Student: The target is an SgcJ/EcaC family oxidoreductase from Actinomycetes.

Target sequence: MTALHASTPESVLSLLGTALAEGRPDDAASLYEPDAVFFYAPGTAPKTGRDEIRSALADLVAIHPTMHNDVLRTVVVGDIATVVNAWRIDGTRPDGRPIAMSAVSTDVLRRRADDSWAILIDDPWGVSR

Starting minibinder: MEGLEKLADYFPENAFTPAFQFVNRIETAKSRDEKQEAYRELRSLLAYIVKEIGESGEPGAAENQAMALKYSLQLLAEAKKVAN

Here is the predicted structure of the unmutated complex.
């Protein structure tokens, strides 16, 4: 009885941050549609589908991340939403040194049949480049 | 990998962290296919960022690009050995 249920497009990002911070990559991946596309790193081919996305999220979990979100814009049209979010992730390398990244994302989200929202296109670098 | 730390002086923070994550995947993935995919991703990222440095218009961009390219190639050589 523990499936994540994001009642708003913005809450997907909050739930994602919590799942990553708690070391729960399967829960993080559940916030993505099965056919989602995730632009994990600048200049690289995107991750597609839940297995590839879960693997990328597990790599992110490995730096013990804390995600900070500042949602700049949300637009909802029917069962589709776009969210622009200024995000920051702070983490820790295995040797204890800090590591961080930040950008402004564009995300496309879709409302599911149970009225929860999930990520269809995740582009963390979409405004920044 | 030693080459990654040398890049820190030339790469923006947003590029360093993804590079670190790809290197970590190269070192720790279970299969050769996963290591080689991460290697190709690292190569694409490094090429992109080195290009961005050269196109920035900042003073010293060409010199910074040359150093970033030097250390990127060094890192890729190290990473390729591990990914094989």
């Amino acid at each position: 009885m523990t499936a994540l249920h994001a009642s708003t497009p913005e809450s997907v990002l909050s739930l994602l941050g919590t799942a990553l911070a708690e070391g729960r990559p399967d829960d993080a991946a559940s916030l993505y549609e099965p056919d989602a596309v995730f632009f994990y790193a600048p200049g690289t081919a995107p991750k597609t589908g839940r297995d590839e996305i879960r693997s990328a999220l597990a790599d992110l979990v490995a730096i013990h991340p804390t995600m900070h979100n500042d949602v700049l814009r949300t637009v909802v049209v029917g069962d589709i939403a776009t969210v622009v979010n200024a995000w920051r992730i702070d983490g820790t390398r295995p040797d204890g040194r800090p590591i961080a990244m930040s950008a402004v994302s564009t995300d496309v989200l879709r409302r599911r049949a149970d009225d929860s929202w999930a990520i269809l296109i995740d582009d963390p670098w979409g405004v920044s480049r | 990998m030693e080459g990654l730390e040398k890049l820190a002086d030339y790469f923006p923070e947003n590029a360093f962290t993804p590079a670190f994550q790809f290197v970590n995947r190269i070192e720790t993935a279970k299969s050769r296919d996963e290591k080689q995919e991460a290697y190709r991703e690292l190569r694409s990222l490094l090429a992109y960022i080195v290009k961005e440095i050269g196109e920035s218009g900042e003073p010293g961009a060409a010199e910074n690009q040359a150093m970033a390219l030097k250390y990127s190639l060094q890192l890729l050589a190290e990473a390729k050995k591990v990914a094989n």

All structures and binding outcomes here are computed predictions, not measurements.

Suppose I say R25E/E41R would impair recognition of the target. True?

Tutor: True, predicted recognition suffers. The binder's Arg25, on helix 2, forms a salt bridge with target Asp59 and a hydrogen bond with Ser55, while its Glu41, on helix 3, pairs with target Lys47. The mutant has no reliable pose. Both reversals probably bring like charges together, though their effects cannot be separated.

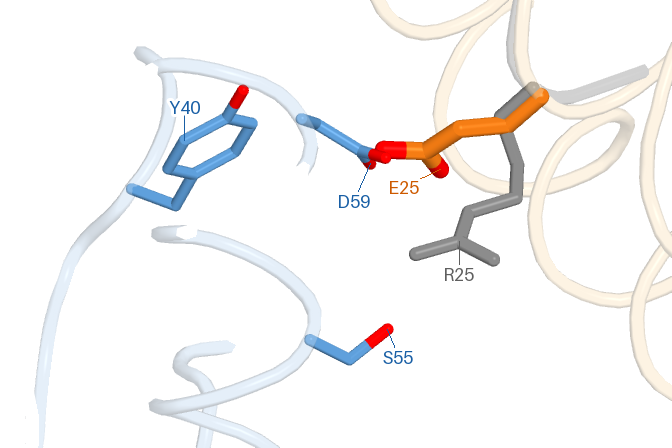
R25E overlaid on the earlier pose, with the old side chain gray, the new one orange, and target Tyr40, Ser55 and Asp59 blue. These views use one predicted model apiece and draw its polar contacts as dashes; a bond that most other predictions lack is treated as absent in the text.

Student: Is F16Q predicted to strengthen or weaken binding?

Tutor: Predicted to weaken it. Phe16, on binder helix 2, rests against target Arg93 and Ile99. With glutamine the binder's placement is uncertain; a polar amide probably covers that surface less well than a ring.

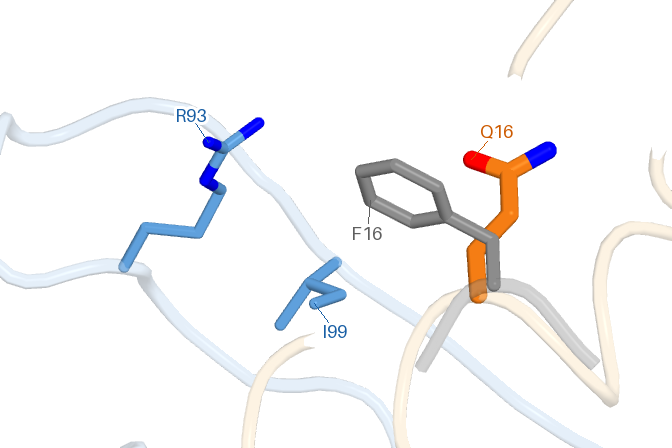
F16Q superimposed on the earlier pose, beside target Arg93 and Ile99.

Student: Is F20Y/L45Q an upgrade over the best design so far?

Tutor: No, a predicted downgrade. Binder Phe20, on helix 2, nestles among target Ile63, Arg93, Pro94 and Ile99, and binder Leu45, on helix 3, meets target Pro42. No dependable pose emerges. Both mutations add polarity at largely nonpolar contacts, so either could be responsible.

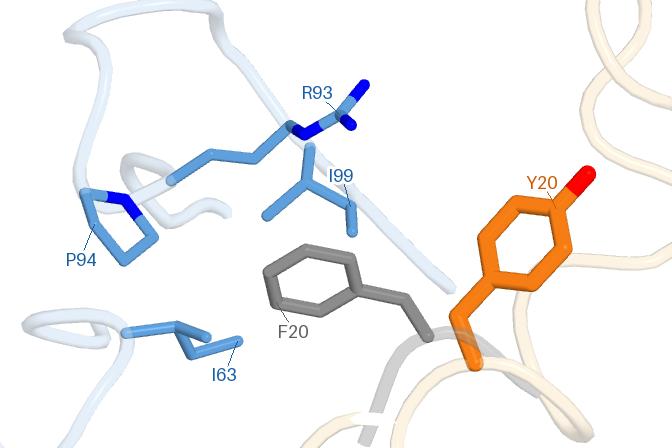
F20Y on the earlier pose, among target Ile63, Arg93, Pro94 and Ile99.

Student: E5R would impair recognition. True?

Tutor: True, according to the prediction. Glu5, on binder helix 1, forms salt bridges with target Arg93 and Arg97. The mutant cannot be placed confidently, but a third arginine would plausibly be repelled there.

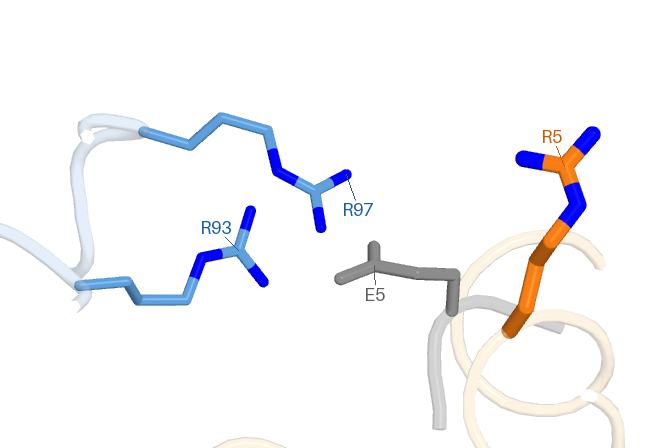
E5R beside target Arg93 and Arg97.

Student: Should E41Y strengthen or weaken binding?

Tutor: It is expected to weaken it. Tyrosine lacks the charge that pairs binder Glu41 with target Lys47, a likely cost, although the mutant's pose is unresolved.

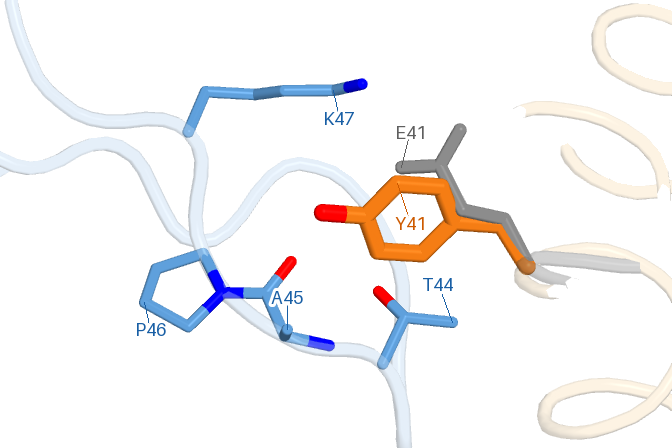
E41Y overlaid on the earlier pose, near target Thr44 and Lys47.

Student: Is Q21L/R25K an upgrade?

Tutor: Yes, a large predicted upgrade, and both mutations carry forward. On binder helix 2, Gln21 hydrogen-bonds to target Tyr40, whereas Leu21 packs against target Leu60, Ile63 and Met101. Binder Lys25 keeps arginine's links to target Ser55 and Asp59 and also packs against the latter. Binder Asn14 and Phe16 lose touch with target Trp125 and Ile99, respectively. Filling a hydrophobic patch may explain the gain, but neither mutation is tested alone.

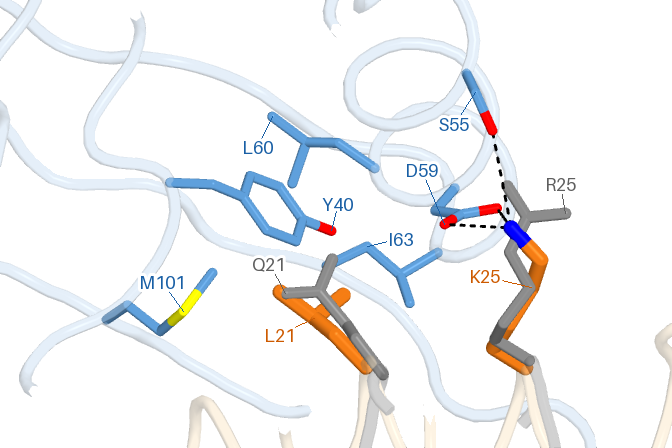
Q21L/R25K with target Tyr40, Ser55, Asp59, Leu60, Ile63 and Met101.

Student: Y48T would impair recognition relative to that new design. True?

Tutor: True, modelled recognition declines. Tyr48, on binder helix 3, lies across target Pro42 and Gly43. Threonine touches only Gly43, suggesting it is too short to cover this loop.

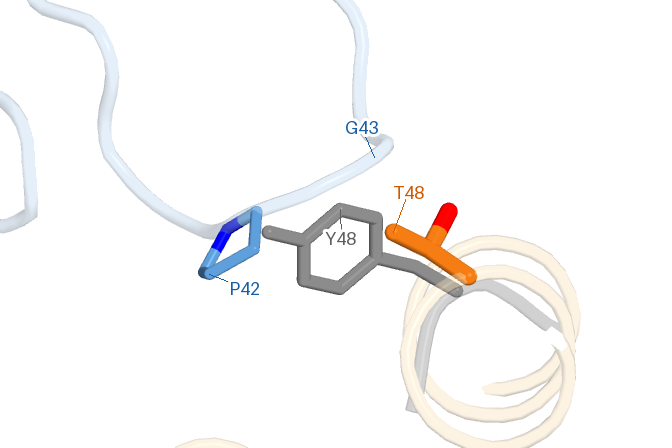
Y48T beside target Pro42 and Gly43.

Student: Does F22W/Y48N strengthen or weaken predicted binding?

Tutor: It greatly weakens predicted binding. Phe22, on binder helix 2, contacts target Tyr40 and Ala41, next to the stretch that binder Tyr48 covers. Tryptophan might crowd the loop and asparagine might leave it exposed, but with two mutations and no trustworthy pose, the cause stays open.

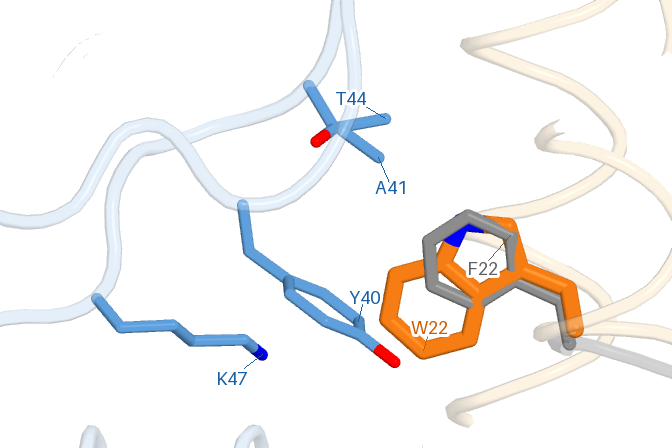
F22W near target Tyr40, Ala41, Thr44 and Lys47.

Student: Is L21Y an improvement on the best design so far?

Tutor: No, a steep predicted downgrade. Binder Leu21 fits against target Leu60, Ile63 and Met101. Tyrosine yields no reliable arrangement, perhaps because its ring and hydroxyl are too bulky and polar for that patch.

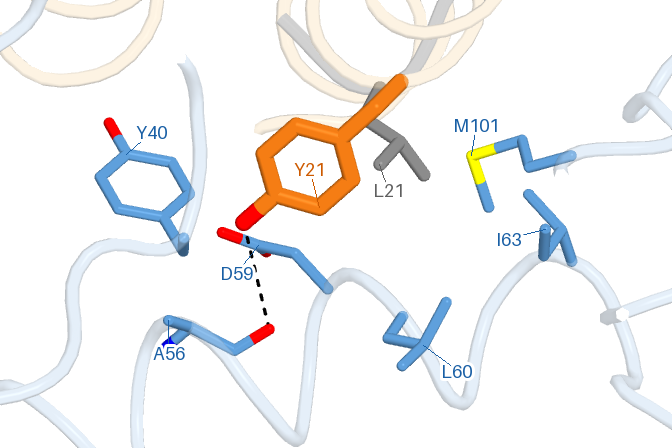
L21Y among target Tyr40, Leu60, Ile63 and Met101.

Student: L45K would impair recognition. Is that true?

Tutor: True, and severely in the prediction. Binder Leu45 offers target Pro42 a nonpolar surface, and lysine leaves the complex poorly defined. A charge is probably costly to bury against proline's ring.

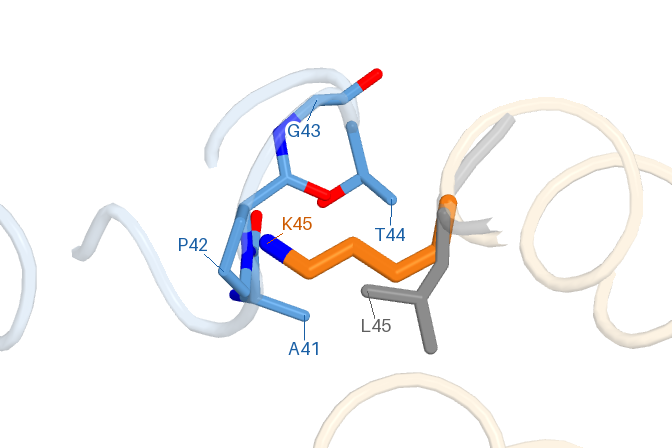
L45K placed on the earlier pose, along target Ala41 through Thr44.

Student: Would T17V/P18K strengthen or weaken binding?

Tutor: It is predicted to weaken it sharply. On binder helix 2, Thr17 touches target Ile99 and Met101 and hydrogen-bonds to the backbone of Ala100, while binder Pro18 meets target Trp125. The mutant's pose is uncertain. Valine removes a hydroxyl and lysine brings charge to a hydrophobic surface; either may hurt.

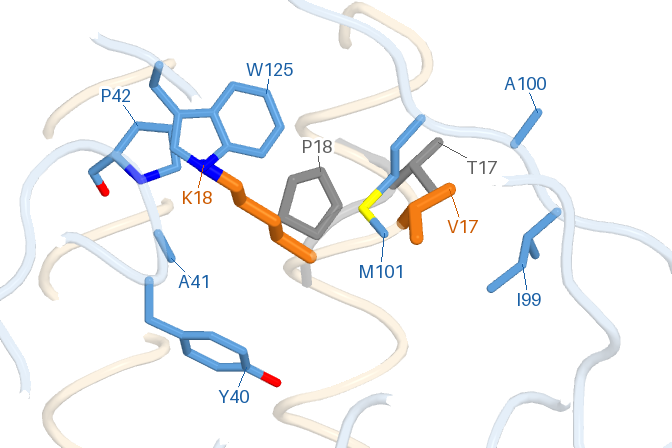
T17V/P18K on the earlier pose, near target Ile99, Ala100, Met101 and Trp125.

Student: Is Y48K an upgrade?

Tutor: No, a large computed downgrade. Binder Lys48 still touches target Pro42 and Gly43. Elsewhere, binder Asn24 gains contact with target Pro94, and binder Ser44 loses target Thr44. These contacts do not explain so large a drop, though a flat ring may suit the loop better than a flexible, charged chain.

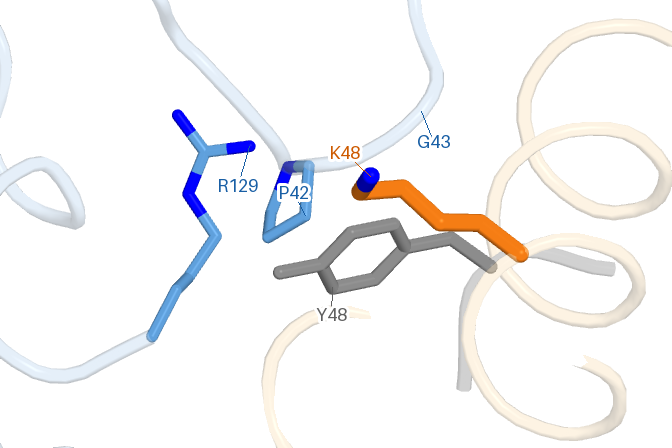
Y48K with target Pro42, Gly43 and Arg129.

Student: E41Q would impair recognition. True?

Tutor: True, it is predicted to. The salt bridge to target Lys47 disappears, and binder Gln41 only grazes target Thr44, Ala45 and Lys47. Since glutamine is about glutamate's size, the charge appears to matter.

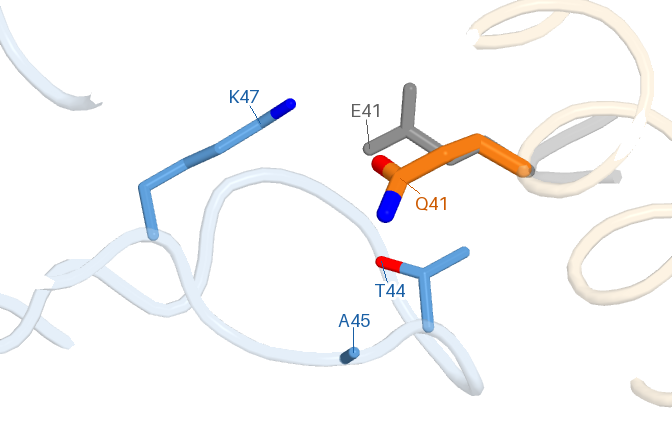
E41Q near target Thr44, Ala45 and Lys47.

Student: Is Y48H expected to strengthen or weaken binding?

Tutor: Neither; predicted binding stays about the same, so the binder keeps Tyr48. Histidine preserves the contacts with target Pro42 and Gly43, and binder Asn24 picks up target Pro94. Set beside threonine and lysine, this suggests the loop prefers an aromatic ring.

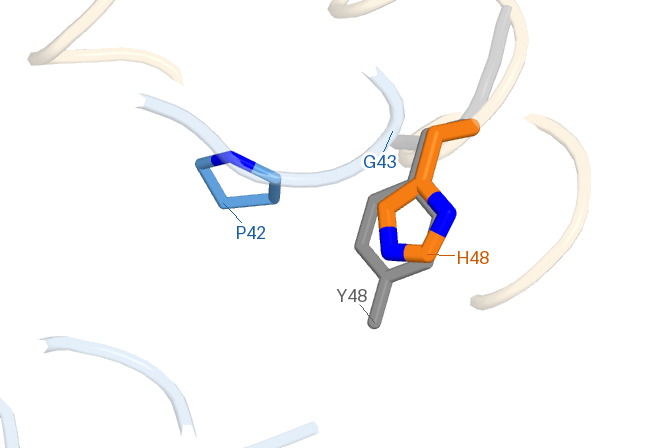
Y48H beside target Pro42 and Gly43.

Student: Is L45F an upgrade over the best design so far?

Tutor: Yes, a large predicted upgrade, and it carries forward. Binder Phe45 reaches target Ala41 as well as Pro42. Binder Glu13, Asn14 and Phe16 gain contacts with target Ala100, Trp125 and Ile99, respectively, while binder Ser44 loses target Thr44. The broader nonpolar side chain may seat the whole binder better.

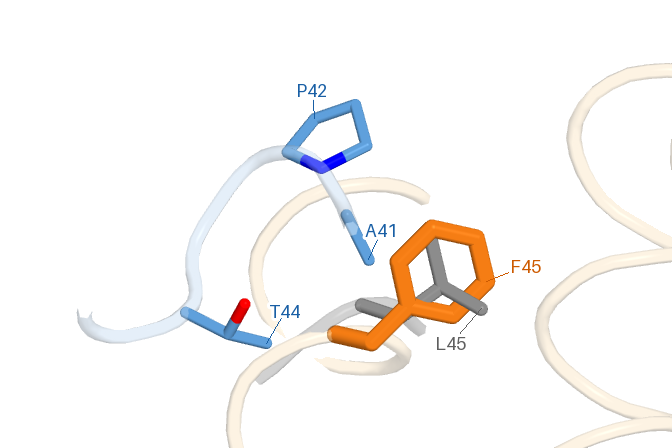
L45F with target Ala41, Pro42 and Thr44.

Student: N24I/E41D would impair recognition. True?

Tutor: True, predicted recognition falls sharply. On binder helix 2, Asn24 only brushes target Ala62 and Pro94, whereas isoleucine packs against that proline. Binder Asp41 still pairs with target Lys47, joined by binder Glu37, and binder Leu21 gains target Met101. However, binder Glu13 loses target Ala100, and binder Asn14 loses target Trp125 and a hydrogen bond to the Ser102 backbone. The binder may shift, but neither mutation can be singled out.

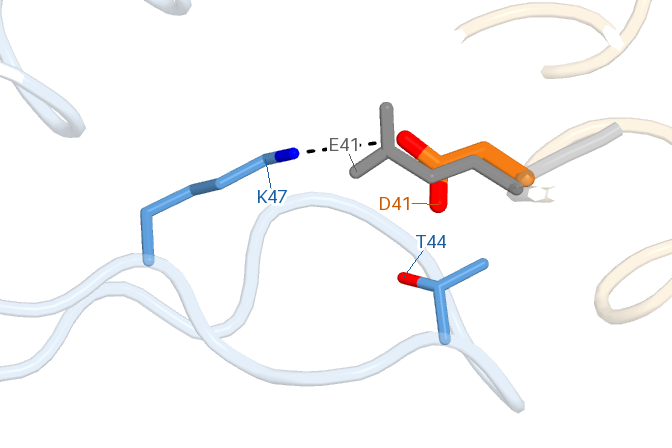
E41D beside target Thr44 and Lys47.

Student: Does E13D/T17N strengthen or weaken binding?

Tutor: It is predicted to weaken it greatly. On binder helix 2, Glu13 touches target Ala100, but Asp13 finds no steady partner. Binder Asn17 merely skims target Met101, giving up threonine's packing along Ile99 to Met101 and its bond to the Ala100 backbone. Binder Asn14, Phe16 and Pro18 also lose contacts, although Leu21 gains one. Together, the mutations seem to loosen the helix from this target strand.

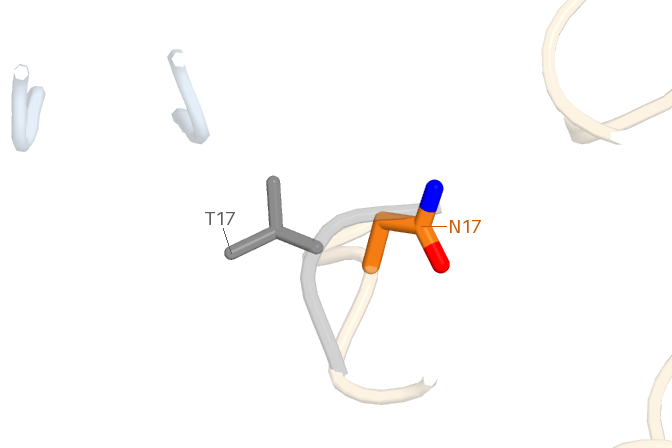
T17N with the old binder laid onto the new pose, and no target residue near enough to draw.

Student: Is P18L an upgrade?

Tutor: Yes, a predicted upgrade, and it is kept. Binder Leu18 retains proline's contacts with target Met101 and Trp125 and adds Ala41, which binder Phe45 gives up. Binder Asn14 also gains target Met101. Leucine's longer reach probably fills this hydrophobic space more fully.

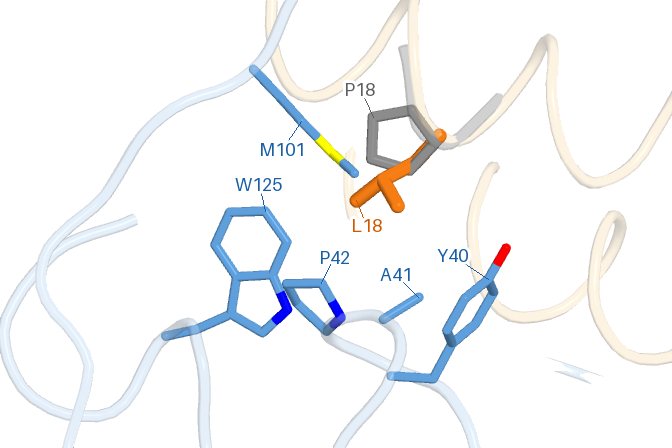
P18L among target Ala41, Met101 and Trp125.

Student: N14V/L21H would impair recognition. True?

Tutor: True, the predicted loss is large. Asn14, on binder helix 2, touches target Met101 and Trp125 and hydrogen-bonds to the Ser102 backbone, while binder Leu21 contacts target Ile63. No convincing pose emerges. Valine's side chain cannot make that bond, and histidine brings polarity to a hydrophobic patch, so both may contribute.

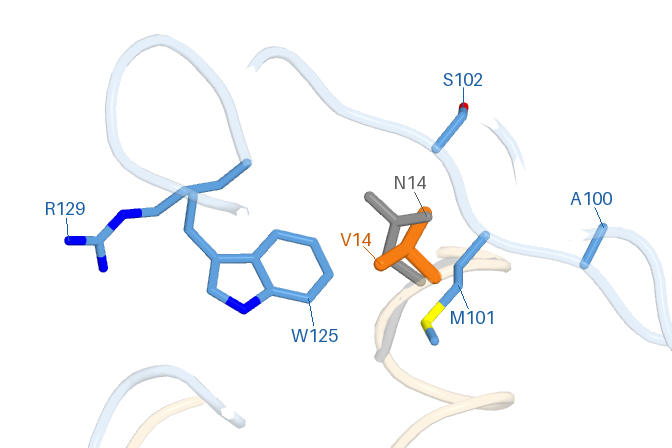
N14V overlaid on the earlier pose, near target Met101, Ser102 and Trp125.

Student: Which design comes out best overall?

Tutor: The one carrying P18L/Q21L/R25K/L45F, which has a confidently modelled interface and far better predicted binding than the start.

Its sequence: MEGLEKLADYFPENAFTLAFLFVNKIETAKSRDEKQEAYRELRSFLAYIVKEIGESGEPGAAENQAMALKYSLQLLAEAKKVAN

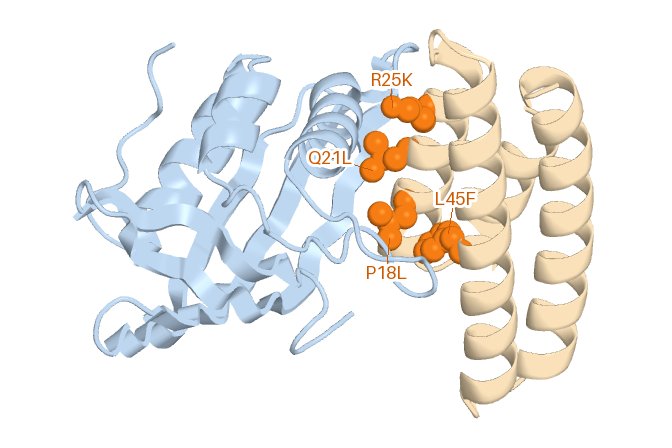
The final complex, with the target pale blue, the binder pale orange and side chains that differ from the start as orange spheres.

Student: What does this target want from a binder?

Tutor: The predictions favor a hydrophobic face on binder helix 2: Leu18 against target Ala41, Met101 and Trp125, Leu21 against target Ile63, and phenylalanines at 16, 20 and 22. On helix 3, they favor rings over the target's Pro42 loop, with phenylalanine at 45 and tyrosine or histidine at 48.

Around that core, they favor matched polar partners. Binder Asn14 and Thr17 hydrogen-bond to the target backbone, binder Glu5 pairs with target Arg93 and Arg97, binder Lys25 with target Asp59, and binder Glu41 with target Lys47. Support for binder positions 14, 17, 20, 22 and 25 is less direct, since they change only in double mutants.

The predictions argue against reversing those charges, neutralizing Glu41, putting polar or charged side chains on the hydrophobic face, or giving up the ring at binder position 48.